A minibinder against an Actinomycetes glutaredoxin family protein

The target, a glutaredoxin family protein from Actinomycetes (possibly one domain of it): MTEVRFYTRAHCHLCEEARRLLSAECARAGLEFAEIDVDSDPELRARYGEYVPVVVVDDTQVGYWRIEPARLRAALGSAPGHDTAPRWWRRRRTPGG

The starting binder, 63 residues long: PSFEEKFNALVKRLEAGEDLEEIAEEIKQLILSWRRQGASLEEFNEYAYIWVLLYDEYVVENQ

Predicted starting complex, target first:
Amino acid sequence: MTEVRFYTRAHCHLCEEARRLLSAECARAGLEFAEIDVDSDPELRARYGEYVPVVVVDDTQVGYWRIEPARLRAALGSAPGHDTAPRWWRRRRTPGG
Amino acid sequence: PSFEEKFNALVKRLEAGEDLEEIAEEIKQLILSWRRQGASLEEFNEYAYIWVLLYDEYVVENQ
């Protein structure tokens, strides 16, 4: 199951721009994301506070401050469930790499 | 030199077309360092946003 986490804070213009991008890309991919306010937890504030907005997909950090749309799409598209092609070799849904 | 002086000097190098990715990274690290030295959250957020605009203008649009 793909997990998408968005680390953000209130009153952050850059975070609002990233949210719009993430919402659109997740909707296209049929995914939801967890929105996490870094100021709600001292450990999150210490780890992510200078880097918000931060996007993490399946424990891989996609980016911070500037979230590149192509990189985000690639990370969302490489999640398990990305095999909708109608092919005879589709009998193997997730080849071992 | 002050944060502003260092920032402006790096932006001039970016505008001159020096190693764009490297200079953009130096500006990012300068802003991060400034926050750790006591810059207010509001000022820091403003410069993080400026960095994104600079990256888009000079690094992405010159690819």

The site included the target's helical residues His13, Leu14, Glu50 and Tyr51, its strand residue Tyr64 and its loop residues Trp65 and Arg66. The binder faced it with helix 2, which lay along Glu50, Tyr51, Tyr64 and Trp65, and helix 3, which also reached His13, Leu14 and Arg66.

All structures and binding effects here were computed, not measured. Each step made one or more swaps in the parent, meaning the best design up to that point.

Step 1. In the computational screen, F44W was predicted to weaken binding. Phe44, on binder helix 3, had rested against the target's Glu50 and Trp65. With tryptophan there, the binder could not be placed reliably. The larger ring may not have fitted, and the starting design remained the parent.

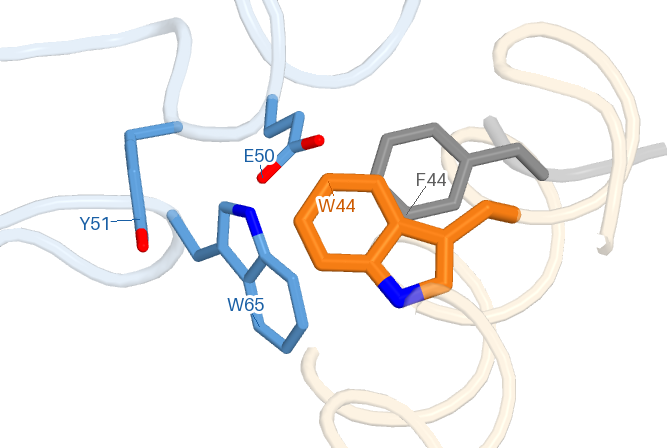
F44W beside target Glu50, Tyr51 and Trp65, with the old side chain in gray, the new one in orange and the target's residues in blue. Dashes in these pictures mark polar contacts in a single prediction; the discussion ignores those that don't recur across predictions.

Step 2. After I31R, the binder was expected to show a large loss in affinity. Ile31, on binder helix 2, had lain against target Trp65, and the variant had no dependable docking position. A long, charged side chain was probably a poor substitute for a compact hydrophobic one at this spot.

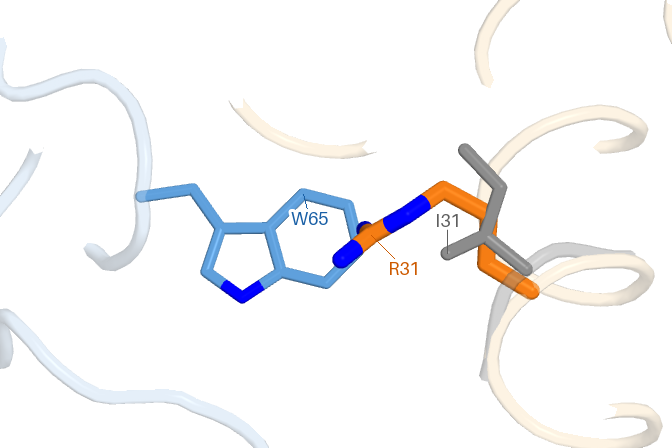
I31R near target Trp65, with the variant laid onto the parent's pose.

Step 3. For I31V+Y55R, the computed verdict was an impaired binder. The parent's Ile31 had touched target Trp65, and its Tyr55, on helix 3, had leaned on target Arg66. No trustworthy complex emerged. Valine offers less packing surface, and arginine would bring positive charge near Arg66, so either swap could have been responsible.

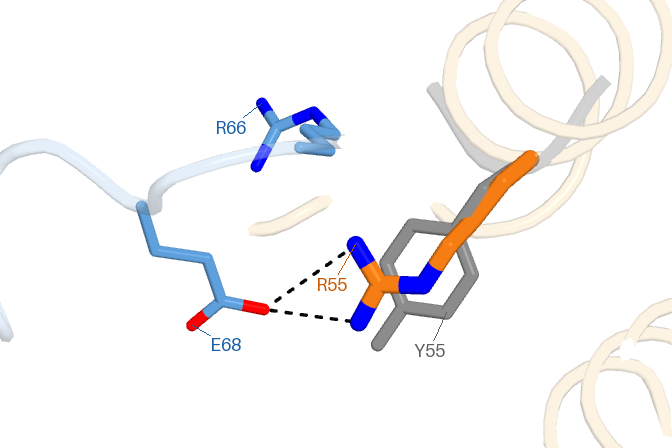
Y55R with target Arg66 and Glu68.

Step 4. R36Y+A48K was predicted to strengthen binding. On binder helix 2, Tyr36 gave up the arginine's salt bridge to target Glu50, but lay against that residue and still hydrogen-bonded to Tyr51. On helix 3, Ala48 had touched only target Trp65, whereas Lys48 also reached Leu14 and hydrogen-bonded to the backbone of Glu50 and Val52. Lysine suits such a place because its carbon chain can pack while its amino group donates to backbone carbonyls. Elsewhere, binder Arg35 gained a salt bridge to Glu50, and binder Leu41 lost contact with target Arg9. Neither swap was tested alone, and both were carried forward in the new parent.

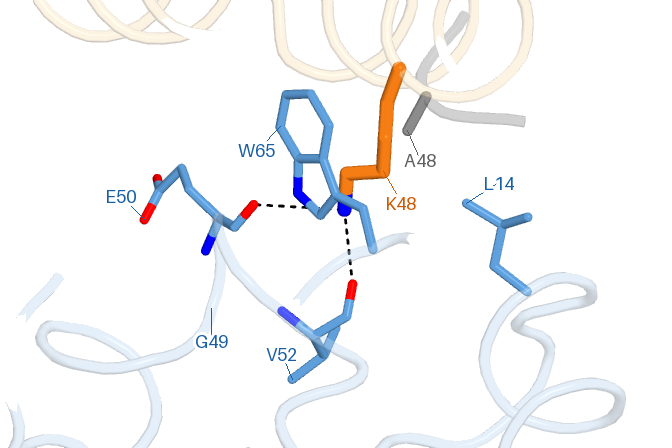
A48K among target Leu14, Gly49, Glu50, Val52 and Trp65.

Step 5. With K28L+D56E, modelled affinity fell below the parent's. On binder helix 2, Leu28 still met target Tyr64 and Trp65 but lacked the lysine's hydrogen bond to the Tyr64 backbone. On helix 3, Glu56 preserved the salt bridge to target Arg66 and added packing against it. The missing hydrogen bond was a plausible cost, though the two effects could not be separated.

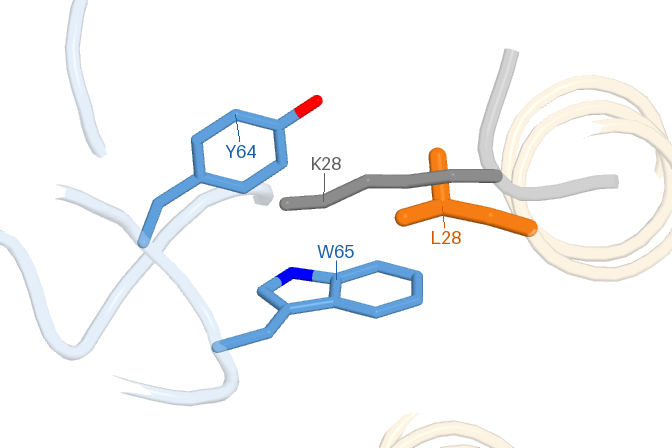
K28L beside target Tyr64 and Trp65.

Step 6. The prediction for K28G+K48Y was a severely impaired binder. Both of the replaced lysines had hydrogen-bonded to the target's backbone and touched Trp65, and the variant found no convincing placement. Glycine removes the side chain and can loosen a helix, while a rigid tyrosine may not have fitted the path Lys48 took.

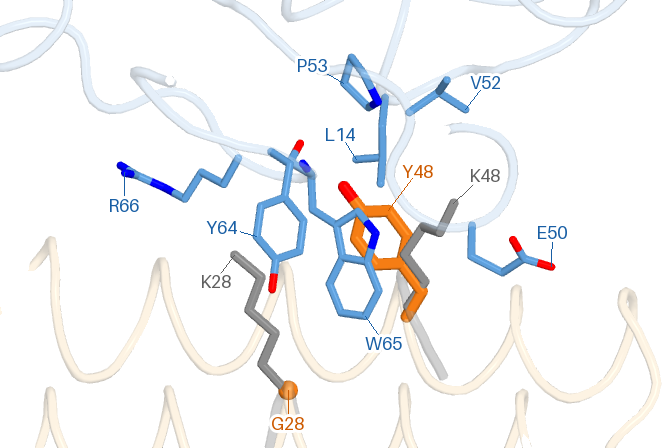
K28G+K48Y laid onto the parent's pose, with target Leu14, Glu50, Val52, Tyr64 and Trp65 among the residues drawn.

Step 7. The screen predicted that L32F+R35K would weaken binding. Both swaps lay on binder helix 2. Phe32 touched target Tyr51, Tyr64 and Trp65 as leucine had, and Lys35 kept the arginine's packing and salt bridge with Glu50. The contacts therefore did not explain the loss.

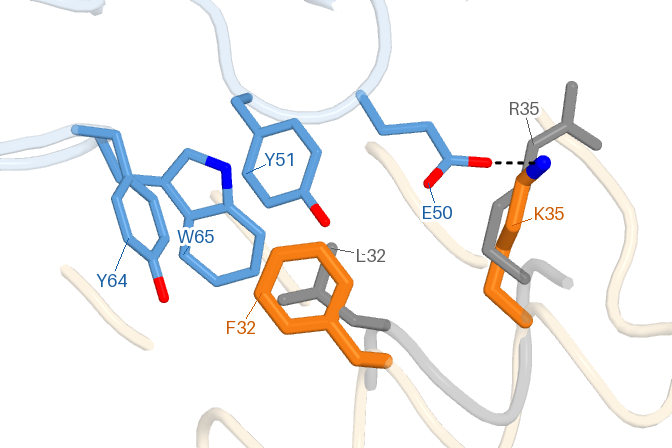
L32F+R35K with target Glu50, Tyr51, Tyr64 and Trp65.

Step 8. After K28I+F44Q, a loss in affinity was expected. Binder Ile28 retained contact with target Trp65 but none with Tyr64, and Gln44 only grazed Glu50, where phenylalanine had met both Glu50 and Trp65. The binder shifted, and its Lys48 lost target Leu14 and the bond to the Val52 backbone. New packing of binder Leu32 against Glu50 and binder Asp56 against Arg66 apparently did not compensate.

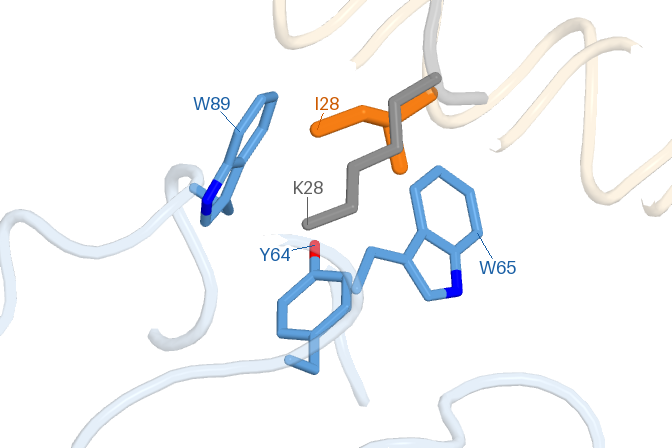
K28I with target Tyr64, Trp65 and Trp89, the parent laid onto the new pose.

Step 9. K48V was computed to be a poorer binder. Val48 still sat against target Leu14 and Trp65, but its side chain could not hydrogen-bond to the backbone of Glu50 and Val52. Because this swap came alone, it suggested that the lysine's polar tip contributed something beyond packing.

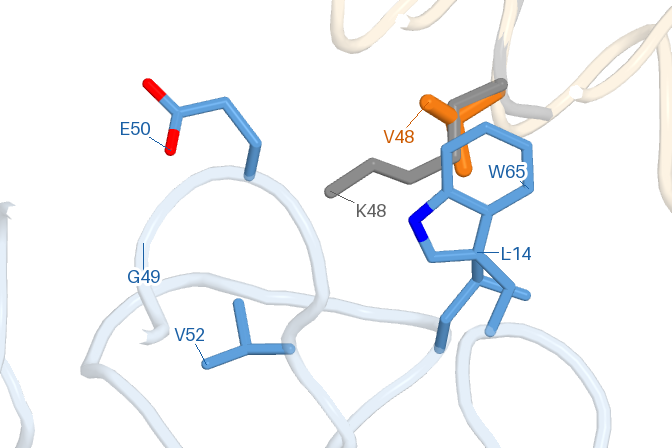
K48V among target Leu14, Gly49, Glu50, Val52 and Trp65.

Step 10. E25I was predicted to leave binding about unchanged. Neither glutamate nor isoleucine at this position on binder helix 2 made lasting contact with the target. Binder Tyr55 gained packing and a hydrogen bond with target Glu68, without evident benefit, and the swap was not kept.

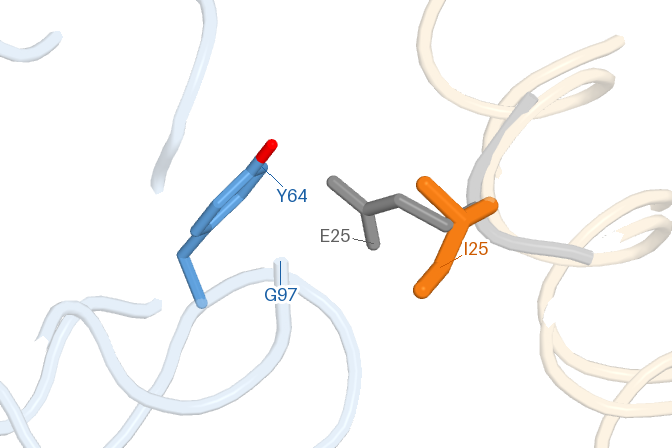
E25I with target Tyr64 and Gly97.

Step 11. After Y36V, modelled affinity was roughly level with the parent's. Binder Tyr36 had touched target Glu50 and hydrogen-bonded to Tyr51, while valine made no persistent contact. Those interactions thus seemed dispensable, a reminder that a visible hydrogen bond need not add much. The parent kept Tyr36.

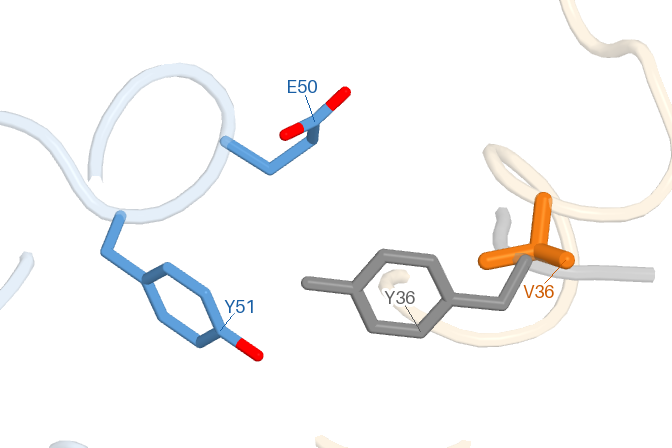
Y36V beside target Glu50 and Tyr51.

Step 12. For I31F, the computed verdict was a greatly impaired binder. Phe31 still met target Trp65, but the binder moved, and its Asp56 gained packing against target Arg66. The ring may have been too bulky to occupy the isoleucine's place without displacing the interface.

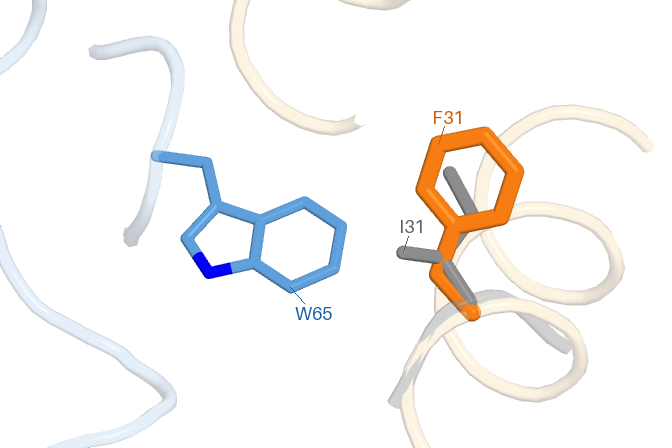
I31F near target Trp65, with the parent laid onto the new pose.

Step 13. L32V was predicted to weaken binding sharply. Binder Leu32 had spanned target Tyr51, Tyr64 and Trp65, and the variant gave no reliable complex. Valine is shorter and less favorable in a helix. With phenylalanine also part of a losing pair, leucine's shape seemed to matter as well as its hydrophobicity.

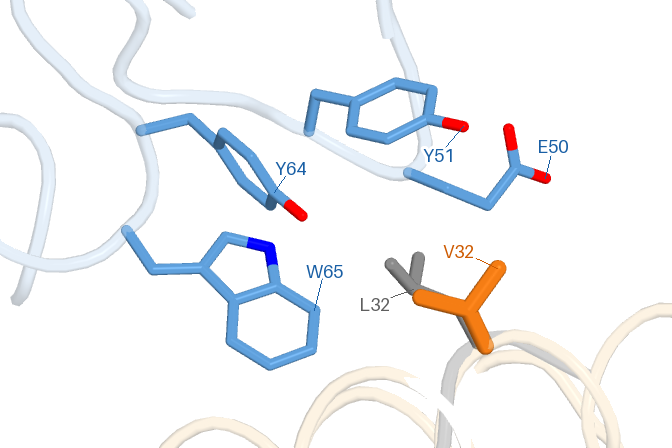
L32V laid onto the parent's pose, with target Glu50, Tyr51, Tyr64 and Trp65.

Step 14. After K28R, the binder was expected to show a large gain in affinity. Arg28 kept the lysine's packing against target Tyr64 and Trp65 and its bond to the Tyr64 backbone, and added a hydrogen bond to the Tyr64 side chain. Arginine's broad guanidinium group can donate in several directions, which probably explained the gain. Leucine, glycine and isoleucine, all in losing pairs here, have no side-chain donor. This variant became the parent.

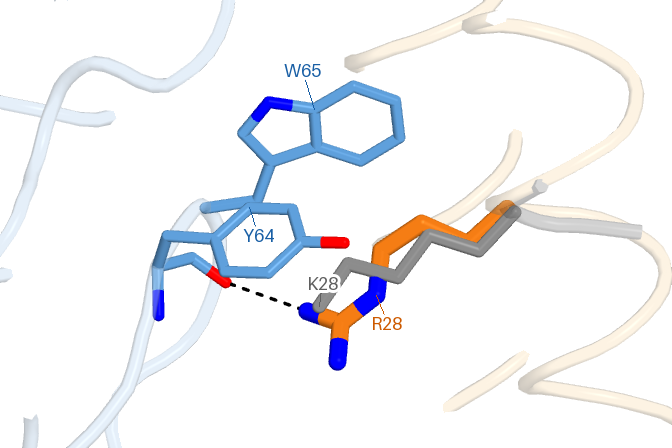
K28R beside target Tyr64 and Trp65.

Step 15. The prediction for Q29L+D56W was a much poorer binder. On binder helix 2, Gln29 had hydrogen-bonded to target Tyr64, whereas leucine made no stable contact. Trp56 traded the salt bridge with target Arg66 for packing against Pro69, Trp88 and Trp89. The binder shifted, and its Lys48 lost the bond to the Glu50 backbone. The new hydrophobic contacts apparently could not repay these polar losses, though neither swap could be blamed alone.

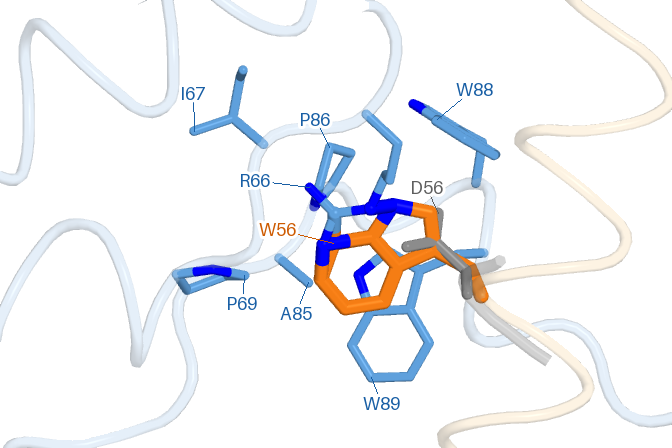
D56W with target residues including Arg66, Pro69, Trp88 and Trp89, the parent laid onto the new pose.

Step 16. In the screen, E25Y was predicted to weaken binding greatly. Binder Glu25 had only brushed target Tyr64, and the tyrosine made no lasting contact. The contacts did not account for so large an effect, especially as isoleucine had been tolerated here in the previous parent.

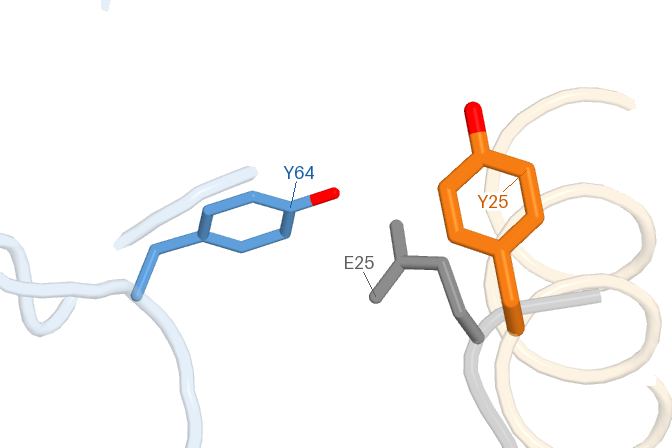
E25Y near target Tyr64.

Step 17. With R35K+W51M, modelled affinity dropped far below the parent's. Binder Lys35 held the salt bridge to target Glu50 but lost the packing. On helix 3, Met51 scarcely reached target Trp65, against which the binder's tryptophan had rested. Binder Arg28 and Lys48 also lost their bonds to the backbone of Tyr64 and Glu50, respectively. Together, the smaller side chains may have loosened the surrounding interface.

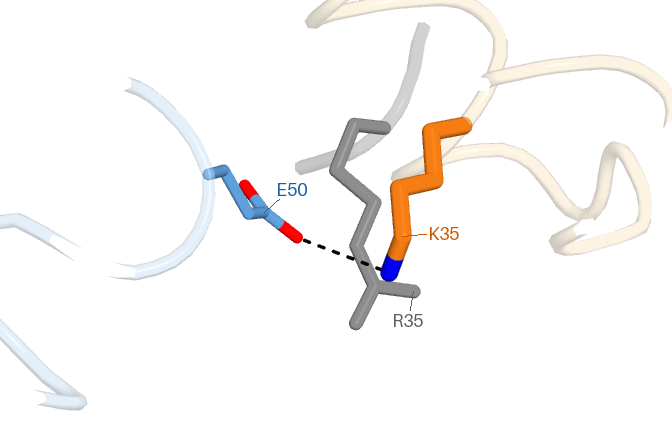
R35K beside target Glu50.

Step 18. For I31Y, the computed verdict was a severely impaired binder. Ile31 had sat against target Trp65, and the variant could not be docked with confidence. Arginine, phenylalanine, tyrosine and, in a pair, valine had all fared worse here, suggesting a snug space suited to isoleucine.

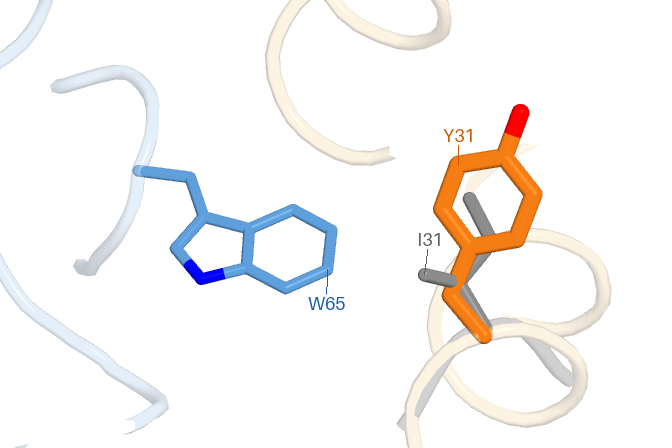
I31Y near target Trp65, with the variant laid onto the parent's pose.

The best design came from step 14. It carried K28R+R36Y+A48K, had a confidently modelled interface and was predicted to bind far better than the start.

Its sequence: PSFEEKFNALVKRLEAGEDLEEIAEEIRQLILSWRYQGASLEEFNEYKYIWVLLYDEYVVENQ

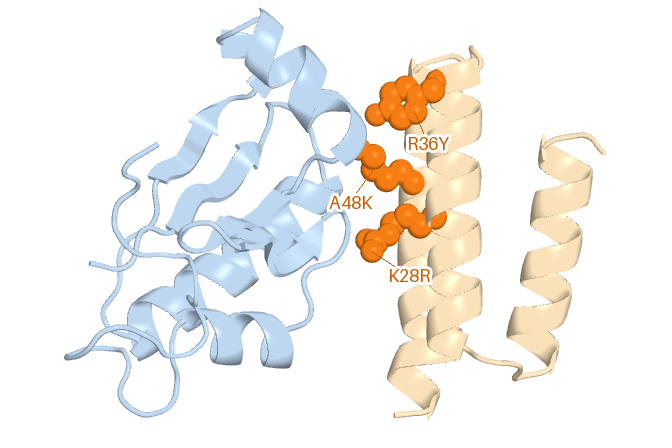
The whole final complex, with the target in pale blue, the binder in pale orange and the side chains that differ from the start as orange spheres.

The predictions favored a binder that surrounded target Trp65 with closely fitting side chains: aliphatic Ile31 and Leu32, aromatic Phe44 and, on evidence from a paired swap, Trp51. They also favored long hydrogen-bond donors that could pack while reaching the target's backbone, namely Arg28 at target Tyr64 and Lys48 at target Glu50 and Val52.

Around this core, the best design paired binder Arg35 with target Glu50, Asp56 with Arg66, Gln29 with Tyr64, and Tyr55 with Arg66 and Glu68, although these binder positions were changed only in pairs. Binder Tyr49 and Val52 covered target Leu14 but were never varied, and position 36 tolerated losing its contacts. The predictions argued against adding bulk or charge at binder position 31, shortening Leu32, enlarging Phe44, or trading the donors at 28 and 48 for purely hydrophobic side chains. They also disfavored tyrosine at 25, for reasons the contacts did not reveal.